The target is a transport-associated protein from Planctomycetales.

Target sequence: MQTLEVTLEERIGVAADDNPYLNGQAISLDNTSQRVVVRGVVTSYYEKQMAQETLLRIDGVESVENHLEVMRRRAR

Starting antibody Fv, with heavy (HC) and light (LC) chains each numbered sequentially: VH: EVQLVESGGGLVKPGGSLKLSCAASGFTFEDYFMSWVRQTPEKRLEWVAMIEDKDSEPYYPDSVKGRFTISRDNAKNTLYLQMSSLRSEDTAMYYCARDLTPLYFQYWGQGTLVTVSA VL: DIQMTQSPASQSASLGESVTITCLASQTIYQFLAWYQQKPGKSPQLLIYAASNLIDGVPSRFSGSGSGTKFSFKISSLQAEDFVSYYCQQAHSKVATFGGGTKLEIK

Structure prediction before any mutation:
């Protein structure tokens, strides 16, 4: 039933809205290869890796290119 | 073959200190988050520390925060746990673990026993 | 901290049967749940991560499901080596917590 199917792009959008590890990050999708690229800034390598694992668990995502930059926000 | 070998356990009095070591081999140590997990005599499992791969940022539960310090020496392929202000409830088998992804403990050592008793 | 309530604490079953173990989280952990097996005298062994993903080499009779706050672990067609202990563990929020464990005993 093609008319009621949720697209991969829509599934990624829902996951980004409902998941704390993707909030505020730039996500782009290559539908032909089902490859996702994520860009933005996070404050820890924990958050960087959790963002990647979240995307990999979305049905239809085959690979993730993780370009999140780790930049700590602290008074120096 | 991934190997993790803990050492440094023993008997210590309440309020005392102890430093555990974990020798790692069979993988590129600096590329992995590492953790310490303990098992009490009642067989309950408790995570006690994790350290990030790239910048060595540590994470702790409230029960040990301020008393335990996780650290790593990537040149020596060694993970450490400095424990201070030890209490009887810290008595446990302490395992070193290599995380698959953060907080998924894929490989475990054999453990080192810490007993805190007067 | 997120509390994990694992049930049952013990379960008897016969060879060839199926069993289900349940974990309830005190708040959503999305899909960030692991299942471990522990044989007597050994350290725990990771079987399943992210609720349903089997670690390479784990037999297909083991499965996991769930998301949010309720998670299930199933062993189909129990074999003799399966009568050991099992633990769930949540991996959300930079703090890991374990369920209390389930000891599976042969009837």
């Amino acid at each position: 039933m093609q008319t009621l199917e949720v697209t991969l792009e829509e599934r990624i959008g829902v996951a980004a809205d409902d998941n704390p590890y993707l909030n505020g990050q730039a996500i782009s999708l290559d539908n032909t290869s089902q490859r996702v690229v994520v860009r933005g800034v996070v404050t820890s390598y924990y958050e960087k890796q959790m963002a990647q694992e979240t995307l990999l668990r979305i049905d239809g995502v085959e690979s993730v290119e993780n370009h999140l930059e780790v930049m700590r926000r602290r008074a120096r | 073959e991934v190997q993790l070998v803990e050492s440094g356990g023993g008997l210590v009095k309440p309020g005392g200190s102890l430093k555990l070591s974990c020798a790692a081999s069979g993988f590129t140590f600096e590329d992995y988050f590492m953790s310490w997990v303990r098992q009490t005599p009642e067989k309950r499992l408790e995570w006690v520390a994790m350290i990030e791969d790239k910048d060595s940022e540590p994470y702790y539960p409230d029960s040990v925060k301020g008393r335990f310090t996780i650290s790593r020496d990537n040149a020596k392929n060694t993970l450490y746990l400095q424990m201070s202000s030890l209490r009887s409830e810290d008595t446990a088998m302490y395992y070193c673990a290599r995380d698959l992804t953060p907080l998924y403990f894929q490989y475990w050592g054999q453990g080192t026993l810490v007993t805190v008793s007067a | 901290d997120i509390q994990m309530t694992q049930s049952p604490a013990s379960q008897s079953a016969s060879l060839g049967e199926s069993v289900t173990i349940t974990c309830l989280a005190s708040q959503t952990i999305y899909q960030f749940l692991a299942w471990y097996q522990q044989k007597p005298g050994k350290s725990p062994q990771l079987l399943i991560y992210a609720a349903s993903n089997l670690i390479d080499g784990v037999p297909s009779r083991f499965s996991g499901s769930g998301s949010g706050t309720k998670f299930s672990f199933k062993i189909s067609s129990l074999q003799a080596e399966d009568f050991v202990s099992y633990y769930c563990q949540q991996a959300h929020s930079k703090v890991a917590t374990f369920g209390g464990g389930t000891k599976l005993e042969i009837k």

All structures and outcomes here are predictions from a structural model, plausible but untested by experiment.

## Candidate 1: HC P102N

With HC P102N, predicted binding is far weaker than in the starting design. This CDR-H3 proline rests against the target's helical residues Y46, Q49 and M50, and the asparagine version cannot be reliably placed on the target. A polar side chain probably suits this largely nonpolar patch poorly, and the loop may also need proline's rigidity.

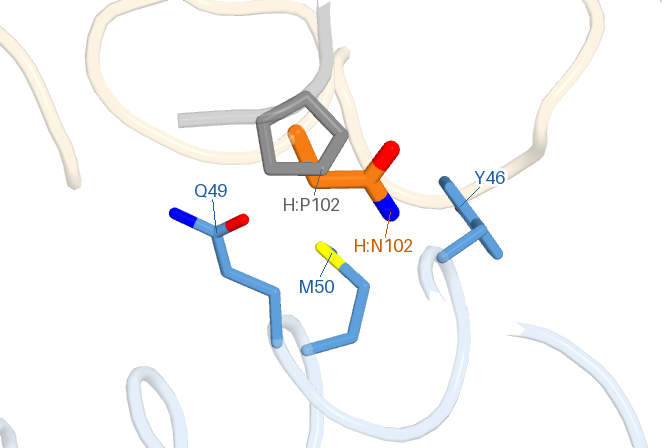
HC P102N laid onto the earlier pose near target Y46, Q49 and M50, with the old side chain gray, the new one orange and the target blue. In every panel, a dashed line is a polar contact in that particular model; a bond that most other predictions lack is treated as absent in the text.

## Candidate 2: HC D53N and LC N53E/S93T

Combining HC D53N with LC N53E/S93T improves the modelled interface, and this becomes the working design. In CDR-L2, LC E53 turns a hydrogen bond with target R57 into a salt bridge. In CDR-L3, LC T93 gives up the serine's backbone hydrogen bonds to target Y21 and Y46. HC position 53 only grazes target Y45 either way.

Elsewhere, HC Y59 meets target Y46, while HC T101 and LC Y30 gain hydrogen bonds to target E53 and the D18 backbone, respectively. LC F32 and H92 lose some contact with target Y21. The charge pairing is a plausible benefit, but no single swap can take the credit.

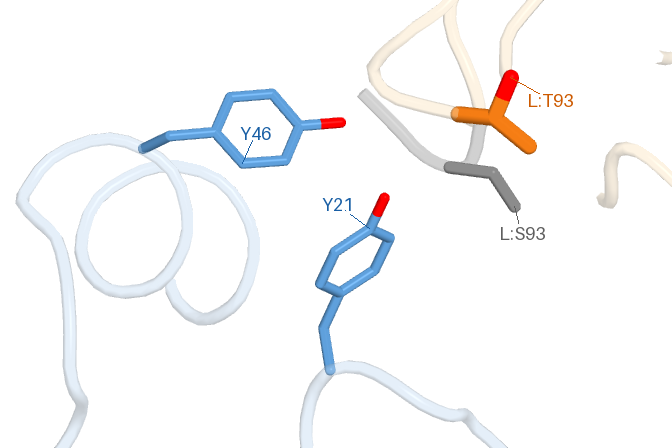
LC S93T beside target Y21 and Y46.

## Candidate 3: LC H92L

LC H92L is far inferior by the score. The CDR-L3 histidine makes a backbone hydrogen bond with target Y21, whereas leucine leaves the binding arrangement uncertain. Leucine has the same backbone, so its branched side chain may simply fit this target loop less well than a flat ring.

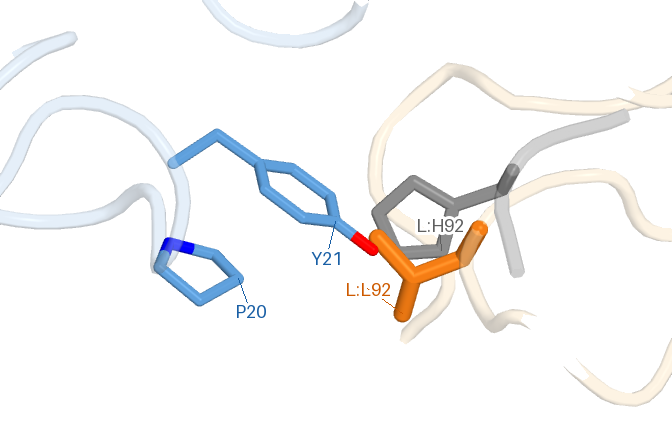
LC H92L near target P20 and Y21.

## Candidate 4: HC D55L/E57N and LC K94D

The modelled interface deteriorates sharply with HC D55L/E57N and LC K94D. Beforehand, HC D55 touches target Y45, HC E57 has no lasting partner, and LC K94 lies along target Y46 and forms a backbone hydrogen bond with it. Afterward, no dependable complex emerges. An aspartate near target E47, the lysine's salt-bridge partner in the starting design, could be repelled, though the swaps' effects cannot be separated here.

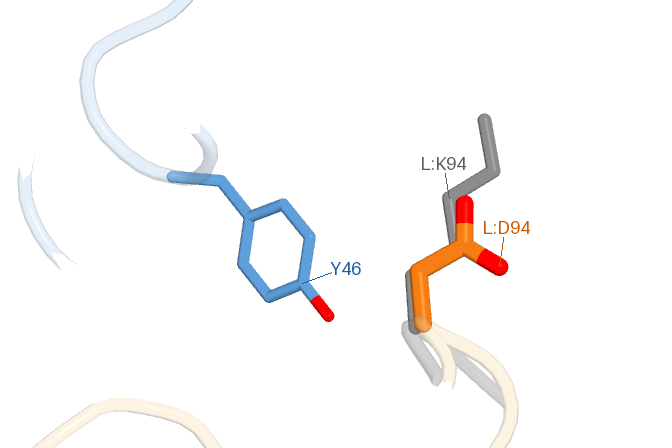
LC K94D laid onto the earlier pose beside target Y46.

## Candidate 5: HC T101H

HC T101H makes predicted binding much weaker. The small CDR-H3 threonine sits against target E53 and hydrogen-bonds to it and to target Q49. With histidine, the model finds no convincing placement, perhaps because the ring is too bulky so close to the helix.

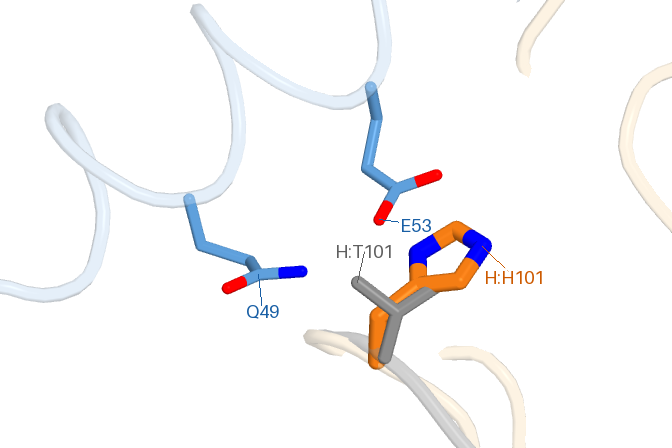
HC T101H next to target Q49 and E53.

## Candidate 6: HC F33I

By the score, HC F33I is greatly inferior. The CDR-H1 phenylalanine nestles against target Y45 and Y46, and replacing it leaves the complex poorly defined. Isoleucine is also hydrophobic, which suggests that these tyrosines call for a broad aromatic face.

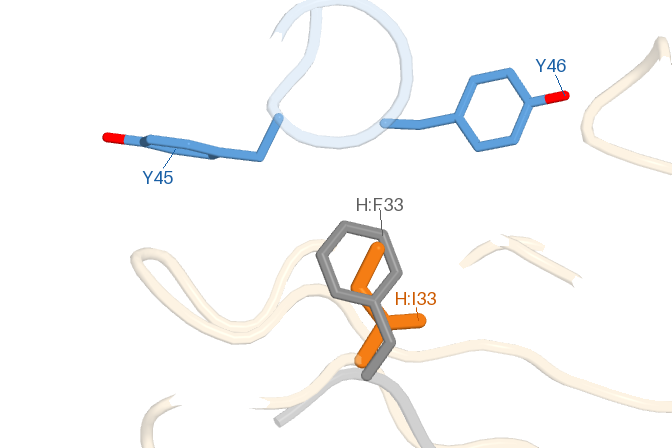
HC F33I beside target Y45 and Y46.

## Candidate 7: HC T101Y

Predicted binding is far weaker with HC T101Y. Threonine's hydrogen bonds to target Q49 and E53 give way to an unreliable pose. Tyrosine keeps a hydroxyl but holds it much farther from the backbone, so, as with histidine, size is the likely obstacle.

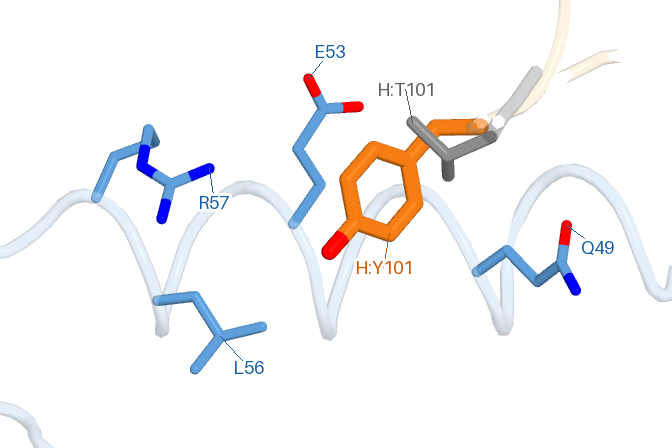
HC T101Y among target Q49, E53, L56 and R57.

## Candidate 8: LC Y30F/F32I/K94R

LC Y30F/F32I/K94R is inferior by the score. In CDR-L1, LC F30 touches target D18 and P20 but lacks tyrosine's hydrogen bond to the D18 backbone. LC I32 keeps the phenylalanine's contact with target M50 and loses target T54. LC R94 preserves the lysine's contacts with target Y46, and LC H92 settles against target Y21. The CDR-L1 losses could explain the decline, although neither swap is tested alone.

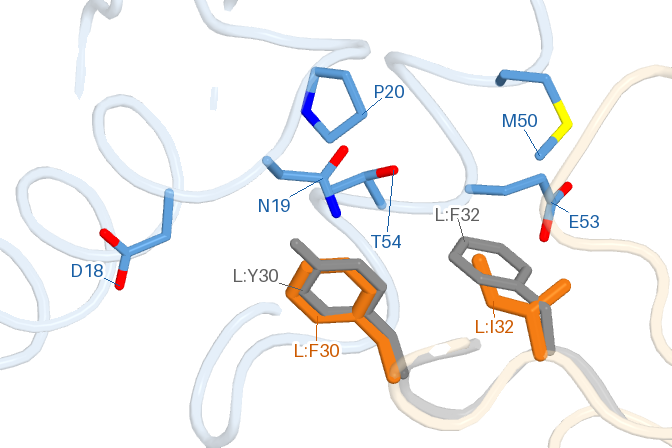
LC Y30F/F32I facing target D18, N19, P20, M50, E53 and T54.

## Candidate 9: HC K54L

Under HC K54L, the modelled interface deteriorates. Lysine and leucine both lean on target Y45 from CDR-H2, but HC T101 loses its hydrogen bond to target E53. The local contacts do not explain the result, though that distant loss hints at a shift in how the antibody sits.

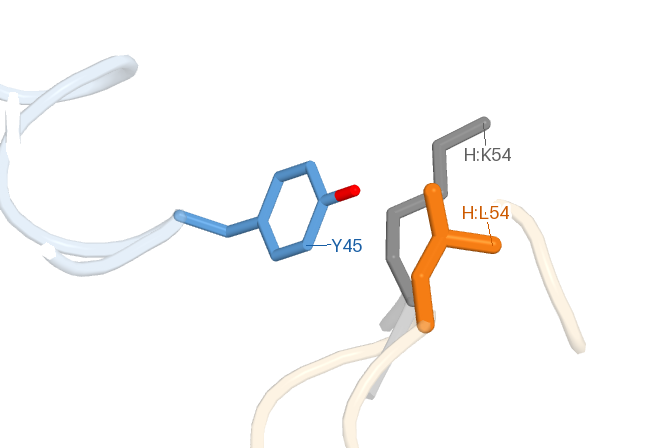
HC K54L against target Y45.

## Candidate 10: HC D55L

On its own, HC D55L gives weaker predicted binding. Leucine retains the contact with target Y45 and also reaches target R72. LC H92 gains a backbone hydrogen bond to target Y46, while LC F32 loses touch with target T54. Aspartate may be preferred because its charge complements the nearby arginine. This swap could account for part of candidate 4's larger drop.

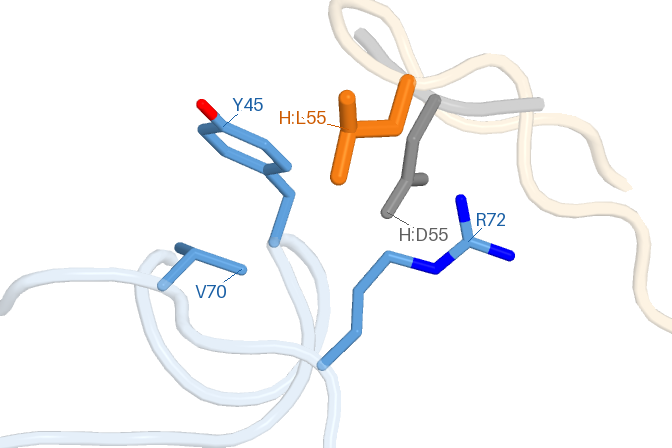
HC D55L near target Y45, V70 and R72.

## Candidate 11: LC H92F

LC H92F is superior by the score and joins the working design. Phenylalanine keeps the backbone hydrogen bond to target Y21 and adds close contact with target P20 and Y21. Proline and tyrosine both make good partners for an aromatic face. Given the result with leucine, ring shape appears to matter more than hydrophobicity alone.

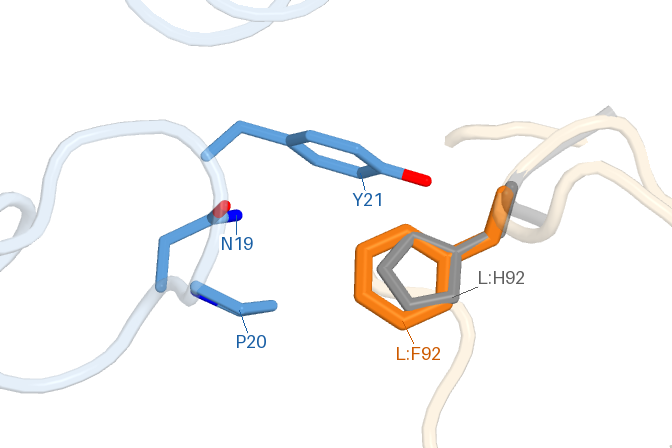
LC H92F beside target N19, P20 and Y21.

## Candidate 12: HC E57Y

HC E57Y leaves predicted binding essentially unchanged. The CDR-H2 glutamate has no consistent partner at this stage, while tyrosine lies against target R72. That arginine is near the end of the target chain and may be too mobile for the contact to count for much. The glutamate stays.

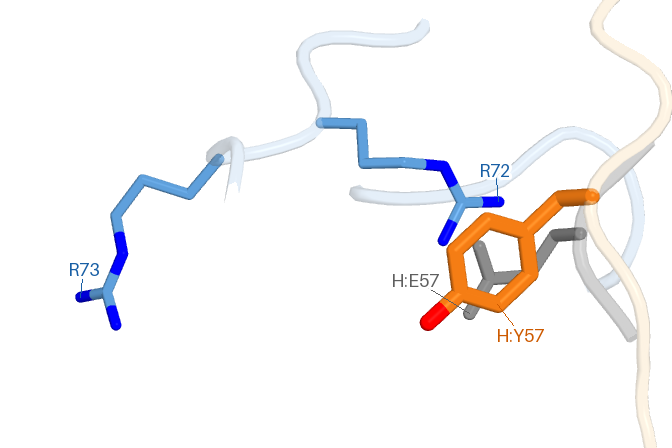
HC E57Y near target R72 and R73.

## Candidate 13: HC E57Q

By the score, HC E57Q is level with the working design. Unlike the glutamate, glutamine touches and hydrogen-bonds to target R72, and HC E52 now meets target S44. These extra contacts bring no clear benefit, so the swap is not kept.

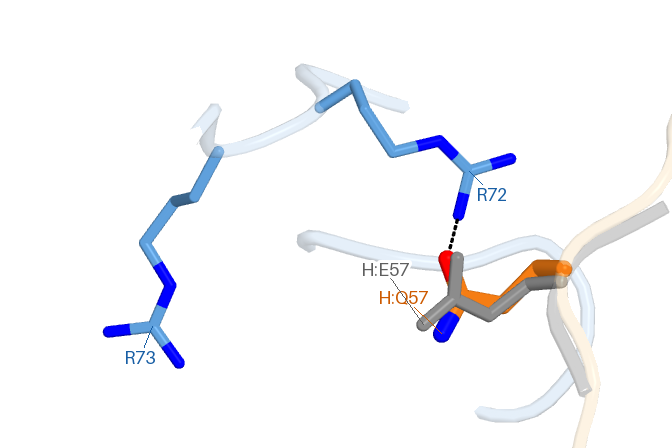
HC E57Q near target R72 and R73.

## Candidate 14: LC F32Y

Predicted binding is stronger with LC F32Y, which enters the working design. The phenylalanine lies across target M50, E53 and T54. Tyrosine instead rests against target Y21 and M50 and hydrogen-bonds to target N19 and T54. Its hydroxyl probably helps by tying the antibody to both the target's loop and its helix. In addition, HC F33 reaches target Q49, and the framework residue LC Y49 hydrogen-bonds to target R57.

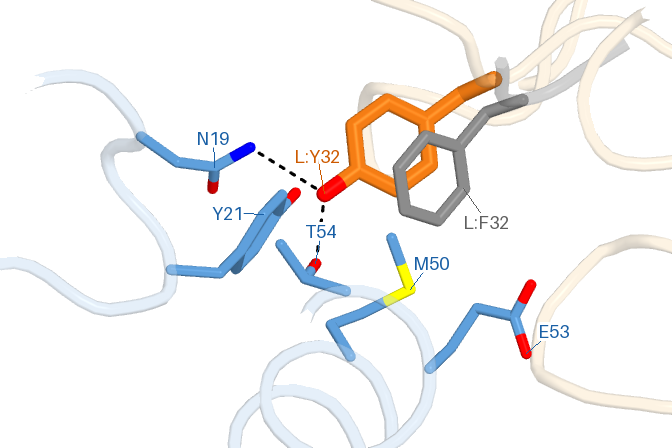
LC F32Y among target N19, Y21, M50, E53 and T54.

## Candidate 15: HC E57Y

Applied to the updated working design, HC E57Y leaves the modelled interface about as good as before. The glutamate now forms a salt bridge with target R72, and tyrosine keeps the contact without the charge pairing. The two seem interchangeable, and glutamate remains.

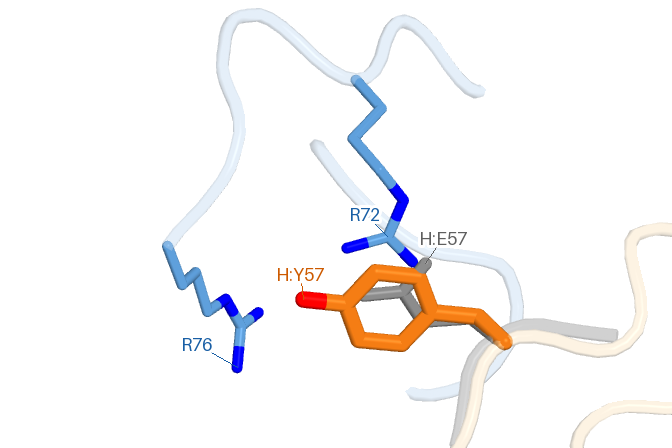
HC E57Y near target R72 and R76.

## Candidate 16: LC Q31F

LC Q31F makes little difference to predicted binding. The CDR-L1 glutamine only brushes target R57, while phenylalanine sits against target T54 and R57. However, LC Y49 loses its hydrogen bond to that arginine, and the hold of HC E52 and E57 on target R72 loosens. The gains and losses may cancel, and the swap is left out.

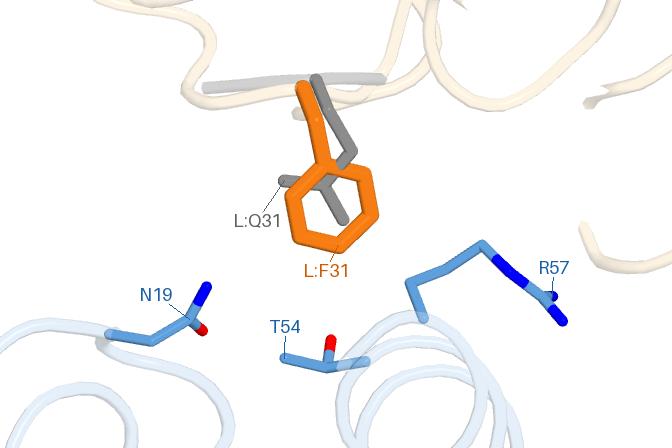
LC Q31F beside target N19, T54 and R57.

## The resulting design

The best design is candidate 14, carrying HC D53N and LC F32Y/N53E/H92F/S93T. Its predicted binding is far stronger than the starting antibody's, with moderate confidence in the modelled interface.

Final sequence: VH: EVQLVESGGGLVKPGGSLKLSCAASGFTFEDYFMSWVRQTPEKRLEWVAMIENKDSEPYYPDSVKGRFTISRDNAKNTLYLQMSSLRSEDTAMYYCARDLTPLYFQYWGQGTLVTVSA VL: DIQMTQSPASQSASLGESVTITCLASQTIYQYLAWYQQKPGKSPQLLIYAASELIDGVPSRFSGSGSGTKFSFKISSLQAEDFVSYYCQQAFTKVATFGGGTKLEIK

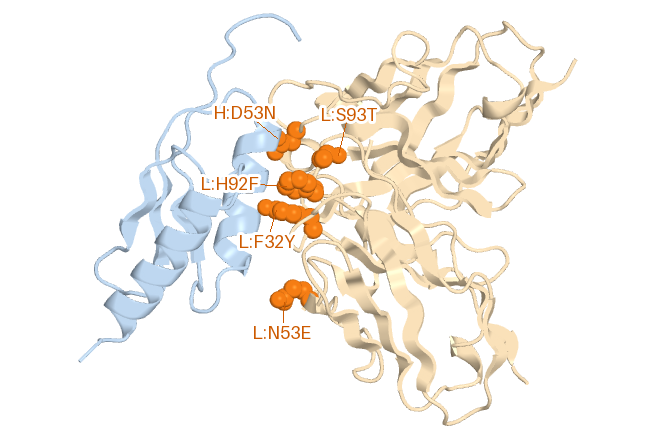
The whole final complex, with the target pale blue, the antibody pale orange and the side chains that differ from the start as orange spheres.

## What this target wants

Along the target helix from Y45 to E53, the predictions favor an aromatic ring at HC 33, proline at HC 102 and a small polar residue such as threonine at HC 101. HC E52 hydrogen-bonds to the backbone of target Y45 and Y46, while HC M50, HC Y59 and LC K94 surround the latter.

At the target's D18 to Y21 loop, they favor aromatics: phenylalanine at LC 92, tyrosine at LC 32 to bridge loop and helix, and probably tyrosine at LC 30. Acidic residues plausibly suit the arginines, with HC D55 near target R72 and, less certainly, LC E53 near target R57. HC 57 and LC 31 tolerate change without a clear gain.

The predictions argue against bulky rings at HC 101, asparagine at HC 102, branched aliphatic side chains at HC 33 or LC 92, and leucine in place of the charged HC K54 or D55.